Designing a minibinder against a STAS domain

The target was a STAS domain-containing protein from the bacterial family Planctomycetaceae, and the sequence used may be just one domain of it.

Target sequence: MKTAQETFDVYQSGELCVIGFGDRDPLDISVPDCQDELNRLIEKTGGKALAVDMTGLKLIASGMLGLLASLNRDGVRVMLFNPSEDILEVLDITNLNQLISTHTVEV

The site was a face of the target's beta sheet and the adjoining loops, where hydrophobic side chains lie among charged and polar ones. A 73-residue minibinder met it with three strands of its own.

Starting binder: LKIRLVSFRKVLLVFLFFDDGDVVYVAAIKESDKKVTKTFERNGKEYEVEIYRVSEDEIVVIFNDKVYRFKIV

This is the structural model for those sequences.
């Protein structure tokens, strides 16, 4: 029994994967499940880059940041779009902004 | 070099995929934009990208003196 992408929505897949969390409460997202689903997506598509839509997302679990950092360590170019001020601050404190790029786009 | 245009909410995002595996986000193109010019740095050198919306369904990207044309839906 396989789980599709229950923890995130896929906007586009391929060498560039683009995802978002939709209406999900970030505190209710299972980090282990998200890790499995992201690894499966990257493995299936051969994705070299991952863009994450963080528009409207106020919080992020520390485990989720660890997951994104692990993908970057594995050679996947991780980019966050429209992270909140609080998320930016966490990235700065953890020095993950040296590995994970952030971009603000007017939507 | 590959250029990818990706729909992201109400904008198009422009990415460059270099042959060595490097990926660079360049710009977002709004529906109202006719021309967007952006620069980025790679390996200590600065590059310029010009992006034109030439019609409702066609985008032209000029990079490194080459012209790339894209049809969008």
């Amino acid at each position: 029994m396989k789980t599709a992408q229950e923890t995130f929505d896929v906007y586009q897949s391929g060498e560039l994967c683009v995802i978002g969390f939709g209406d999900r409460d970030p505190l209710d997202i299972s980090v282990p499940d998200c890790q499995d689903e992201l690894n499966r997506l990257i493995e299936k598509t051969g994705g070299k880059a991952l863009a994450v839509d963080m528009t409207g997302l106020k919080l992020i679990a520390s485990g989720m940041l660890g997951l994104l950092a692990s993908l970057n360590r594995d050679g996947v170019r991780v980019m966050l779009f429209n992270p909140s001020e609080d998320i930016l601050e966490v990235l700065d404190i953890t020095n993950l902004n040296q590995l994970i790029s952030t971009h603000t786009v007017e939507v | 070099l590959k250029i990818r245009l990706v729909s992201f909410r109400k904008v198009l995002l422009v990415f460059l995929f270099f042959d060595d595996g490097d990926v660079v986000y360049v710009a977002a193109i709004k529906e109202s934009d006719k021309k967007v010019t952006k620069t980025f740095e790679r390996n200590g050198k600065e590059y310029e990208v010009e992006i034109y919306r030439v019609s409702e369904d066609e985008i032209v990207v000029i990079f490194n003196d080459k012209v790339y044309r894209f049809k969008i839906v």

Structures and outcomes here were all computed, so every verdict on binding is a prediction from a modeled interface. Each variant was built on the best design so far, called the template, and compared with it. Changes always refer to the binder.

1. Changing R to H at position 9 and Y to L at position 25 likely made a far looser binder than the template. In a binder loop, R9 had formed a salt bridge with the target's D53. Histidine, shorter and usually uncharged, offered a hydrogen bond instead. On the third strand, L25 still touched the target's F81 and H103, but without an aromatic ring to lay against theirs. Either loss could have mattered.

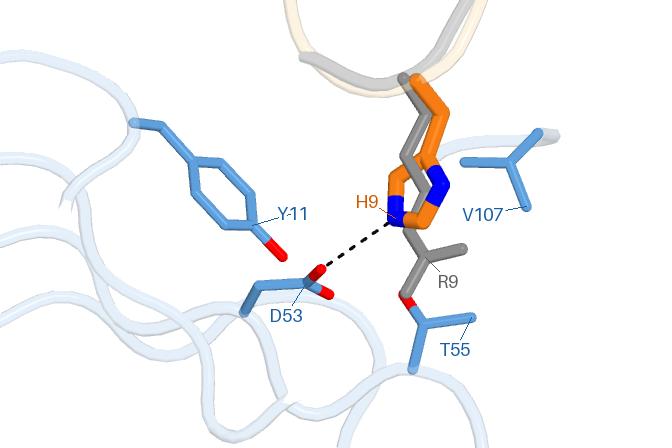
R to H at position 9 near the target's Y11, D53, T55 and V107, with the old side chain in gray, the new one in orange and target residues in blue. These views use one predicted model apiece and draw its polar contacts as dashes; the text follows the consensus of the predictions, so the two can differ.

2. Introduced into the template, F to R at position 8 and F to S at position 17 were predicted to loosen binding greatly. F8, on the first strand, had rested against the target's D53, F81, V105 and V107. Arginine paired with D53 and hydrogen-bonded to the target's Y11, but gave up the three hydrophobic partners. S17, on the second strand, was too small to keep the packing on the target's L16 and A49. The new polar contacts apparently could not make up for the lost packing.

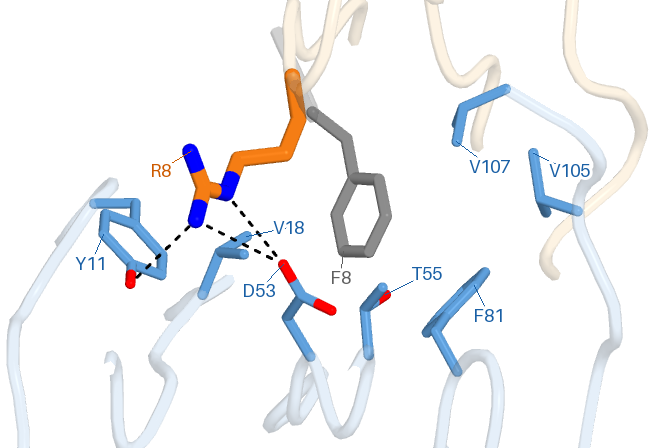
F to R at position 8, with the target's Y11, D53, F81, V105 and V107.

3. The expected effect on affinity of F to W at position 8, R to M at position 9 and A to T at position 28 was strongly detrimental. Although larger, W8 kept only the target's D53 and F81. Uncharged M9 lost the salt bridge and touched only V107, while T28 met the target's V105 as alanine had. The contacts pointed to positions 8 and 9 as the likelier culprits.

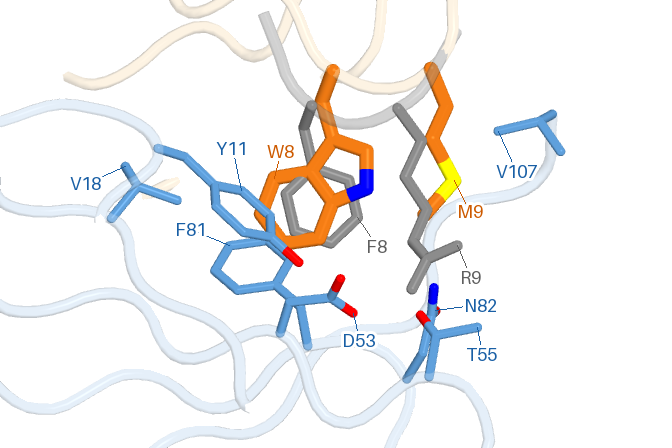
F to W at position 8 and R to M at position 9, with the target's D53, T55, F81 and V107.

4. With V to S at position 6, R to T at position 9 and Y to W at position 25, predicted affinity trailed the template's by a wide margin. V6 had nestled against the target's Q12, L16 and V18, whereas serine only hydrogen-bonded to Q12. T9 lost the link to D53. W25 kept the target's F81 and H103 and added V105, so the tryptophan may not have been at fault.

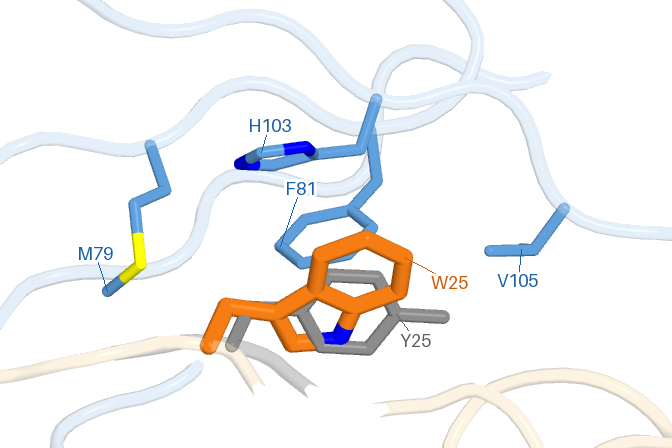
Y to W at position 25, with the target's M79, F81, H103 and V105.

5. Combining L to I at position 13, F to W at position 15 and Y to K at position 25 gave a binder likely much looser than the template. No reliable bound structure emerged, so there were no new contacts to read. All three original side chains had pressed on the target's F81, and F15 also on L16 and M79. Altering their shape and adding a charge plausibly spoiled that shared cluster.

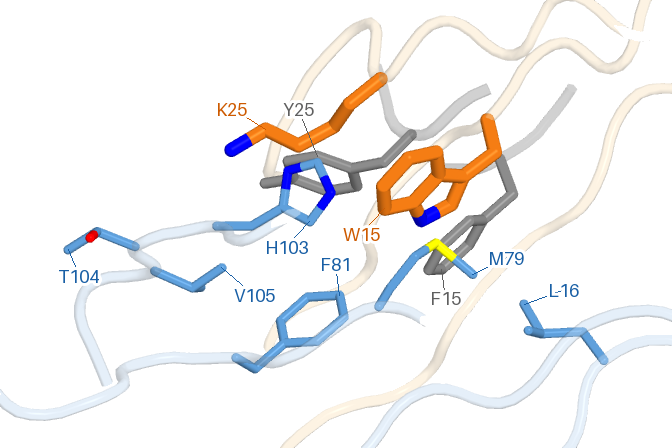
F to W at position 15 and Y to K at position 25, with the target's L16, M79, F81 and H103.

6. Predicted binding after F to L at position 8 and Y to K at position 25 was far weaker. Again the binder could not be placed with confidence. Two rings that had touched the target's F81 were gone. This variant and the previous one shared K25, which suggested, without proving, that lysine suited this aromatic patch poorly.

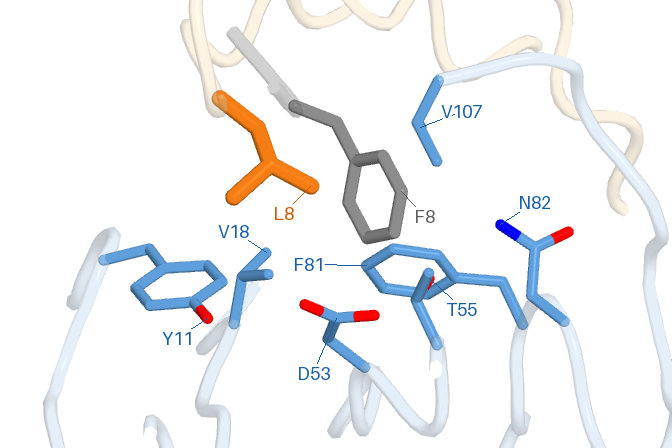
F to L at position 8, with the target's Y11, V18, D53, F81 and V107.

7. Changing R to Q at position 4, V to I at position 6 and F to L at position 8 likely made a looser binder. Q4 only grazed the target, as arginine had, and I6 kept valine's partners. L8 held the target's D53 and F81 but fell short of V105 and V107, a plausible cause of the decline. The drop was milder than when L8 came with K25, adding to the suspicion of that lysine.

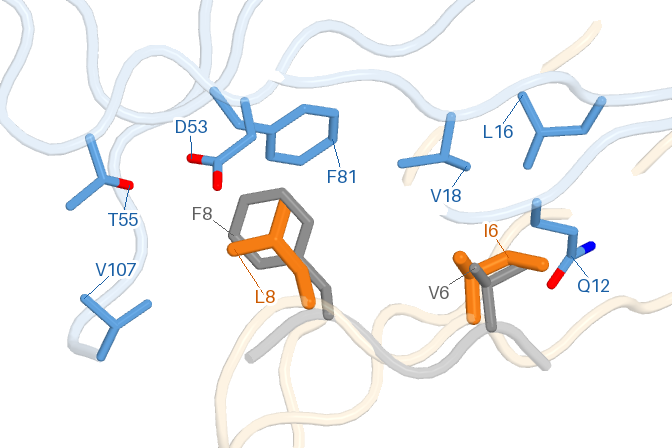
F to L at position 8 and V to I at position 6, with the target's Q12, L16, V18, D53, F81 and V107.

8. Built into the template, R to K at position 4, V to E at position 24 and I to V at position 51 were predicted to tighten binding. Position 24, on the third strand, had made no lasting contact, but glutamate formed a salt bridge with the target's R77. K4 merely brushed the target's E15, and position 51 stayed off the interface. The binder's V11 and L13 also gained packing on the target's V105, as F8 lost it. The new charge pair was the most visible explanation, though it was not tested alone. All three changes entered the template.

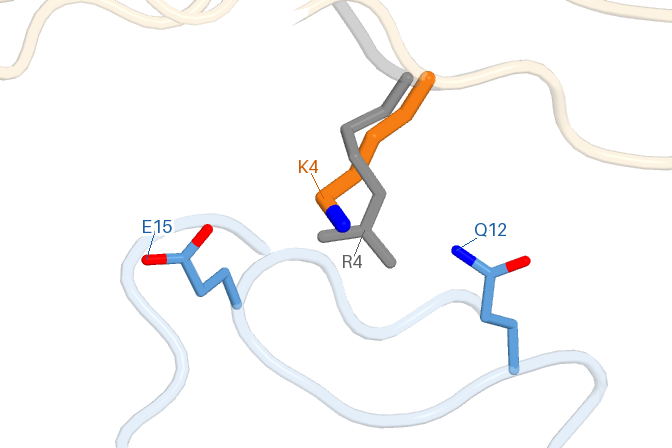
R to K at position 4, with the target's Q12 and E15.

9. The expected effect on affinity of F to I at position 8 and R to K at position 9 was detrimental. Isoleucine picked up the target's V18 but lost V107. Lysine kept the salt bridge to D53 and the contacts with T55 and V107, though it no longer packed against D53. A nonpolar side chain and a positive charge were seemingly not enough, so the shape of one or both originals probably mattered.

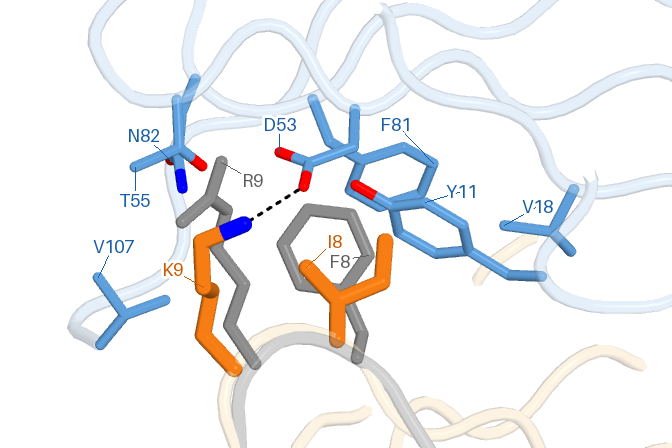
F to I at position 8 and R to K at position 9, with the target's Y11, V18, D53, T55, F81 and V107.

10. With R to K at position 9, F to I at position 15 and F to H at position 17, predicted affinity fell far below the template's. K9 again kept its salt bridge. I15, however, reached only the target's L16, leaving M79 and F81, and H17 lost L16. The binder's E24 also parted from the target's R77. Removing the ring from the middle of the hydrophobic patch looked like the main cost.

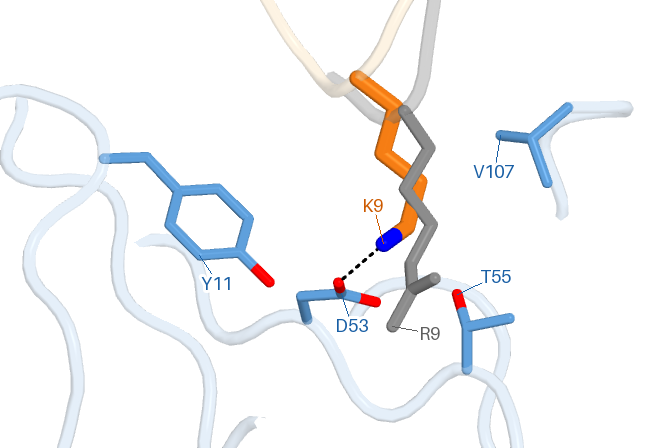
R to K at position 9, with the target's Y11, D53, T55 and V107.

11. Combining V to T at position 11, F to Q at position 17 and V to I at position 23 gave a binder likely tighter than the template. On the second strand, T11 traded packing on the target's V105 and V107 for a hydrogen bond to the backbone of E106. Q17 hydrogen-bonded to the target's E15, a more natural partner for an amide than for a phenyl ring. The larger I23 kept its contact with A49 and backbone bond to R77 while adding E15 and L16, perhaps covering what F17 had vacated. The binder's D22 also paired with the target's R77, while K2 lost its salt bridge to E15. The three changes were carried forward and shared the credit.

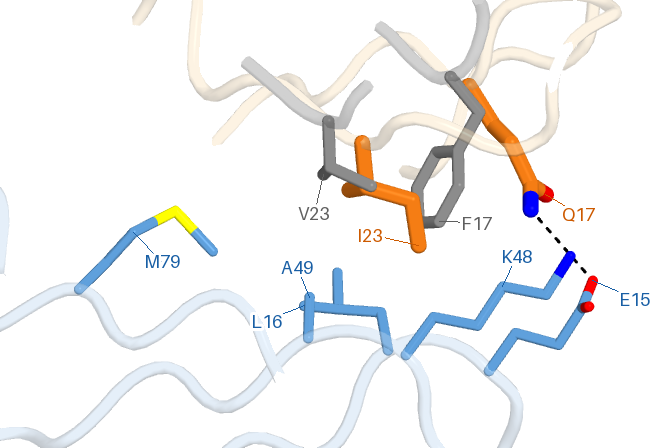
V to I at position 23 and F to Q at position 17, with the target's E15, L16, K48, A49 and M79.

12. Predicted binding after L to K at position 13, D to N at position 22 and I to M at position 23 was much weaker. K13 still lay against the target's F81 and V105, but brought a charge to that nonpolar surface. Neutral N22 lost the salt bridge to R77, and M23 lost E15. The binder's F8 and R9 also slipped off the target's V107. Both the added charge and the removed one may have hurt.

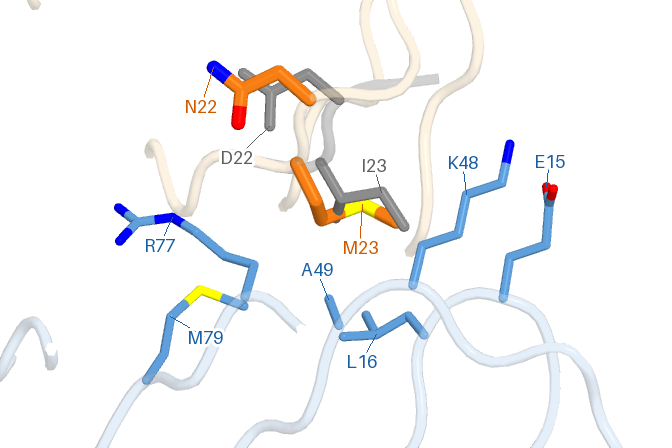
I to M at position 23 and D to N at position 22, with the target's E15, L16, A49 and R77.

13. Changing K to Q at position 4, L to Q at position 5 and Y to M at position 25 likely made a far looser binder. Q4 lost the packing that K4 had acquired on the target's L16, while position 5 remained peripheral. M25 kept the target's F81 and H103 but missed V105, which Y25 now reached. The binder's I23 also drew away from E15 and L16. A flexible chain was probably a poor substitute for the flat ring.

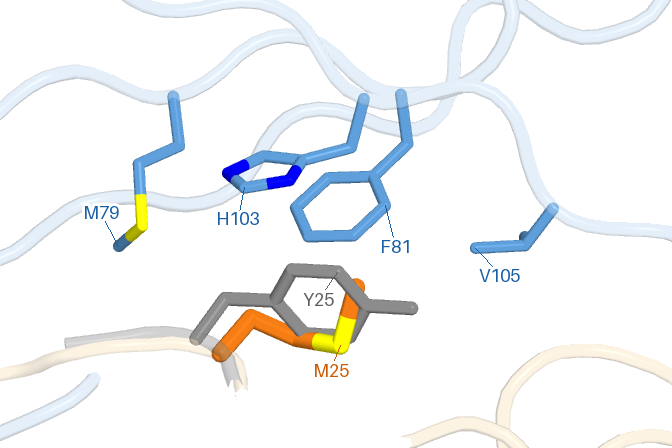
Y to M at position 25, with the target's M79, F81, H103 and V105.

14. Placed in the template, L to W at position 5, Y to G at position 25 and A to V at position 28 were predicted to loosen binding greatly. No trustworthy complex was obtained. Glycine removed the whole side chain that had covered the target's F81, H103 and V105, and it tends to destabilize strands. That seemed the likeliest cause, though extra bulk at position 5 or 28 could have contributed.

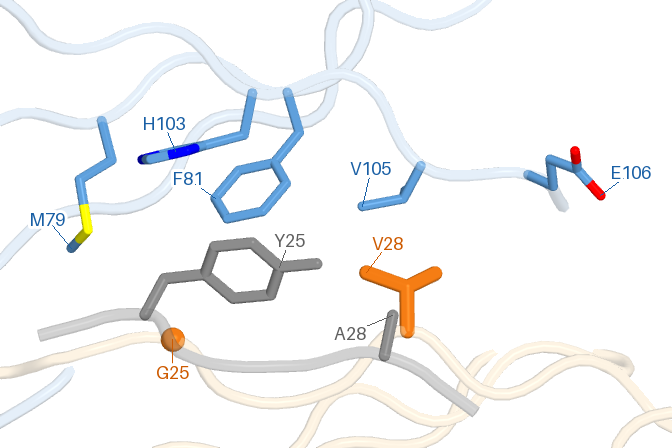
Y to G at position 25 and A to V at position 28, laid onto the earlier design's pose, with the target's F81, H103, V105 and E106.

15. The expected effect on affinity of K to Y at position 4 and K to G at position 10 was beneficial. Y4 packed on the target's L16 as lysine had, but with a broader, less polar surface. K10 had only skimmed the target's V107, and glycine made no steady contact. It may have eased the loop's turn, since neighboring R9 regained packing on D53. The contacts changed too little to settle the reason. Both changes joined the template.

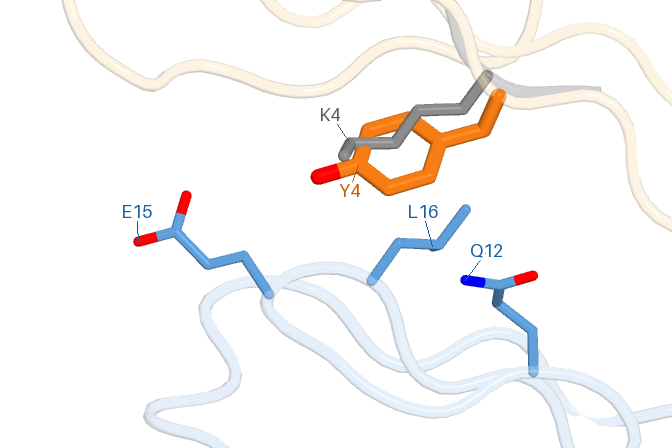
K to Y at position 4, with the target's Q12, E15 and L16.

16. With T to N at position 11 and E to D at position 24, predicted affinity roughly equaled the template's. N11 preserved the hydrogen bond to the backbone of the target's E106 and added packing on V105. E24 had by now drifted to the fringe of the target's R77. D24 restored that salt bridge, but the binder's D22 lost its own, so one acid apparently just replaced another. The template was kept.

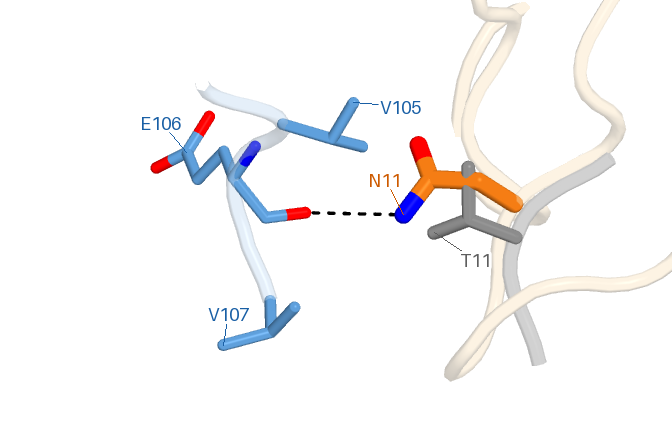
T to N at position 11, with the target's V105, E106 and V107.

The best design overall was variant 15, predicted to bind far better than the start. It carried Y4, G10, T11, Q17, I23, E24 and V51, and its interface was modeled with confidence.

Final binder: LKIYLVSFRGTLLVFLQFDDGDIEYVAAIKESDKKVTKTFERNGKEYEVEVYRVSEDEIVVIFNDKVYRFKIV

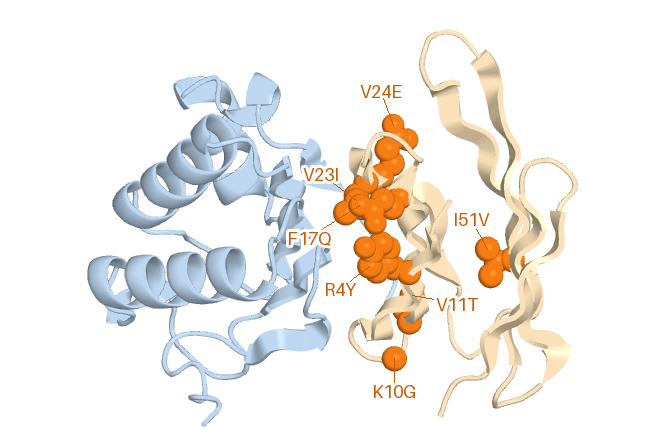
The whole final complex, with the target in pale blue, the binder in pale orange and side chains that differ from the start as orange spheres.

Since no change was tested alone, the lessons rest on patterns across variants. The predictions favored a hydrophobic center around the target's F81, supplied by the binder's F8, L13, F15 and Y25. Nonpolar side chains extended it, with V6 on the target's V18, Y4 and I23 on L16, and a small A28 on V105. Every variant that replaced F8, F15 or Y25 fared worse, even with tryptophan, as did every one that replaced R9, the partner of the target's D53.

Around that center, the predictions favored matched polar groups on the binder: an acid at position 22 or 24 for the target's R77, glutamine at 17 for E15, threonine or asparagine at 11 for the backbone of E106, and K30 for its side chain. Glycine suited the loop at position 10. What they argued against was putting charges into the hydrophobic center, shrinking or swapping its rings, and giving up its packing for a new polar contact.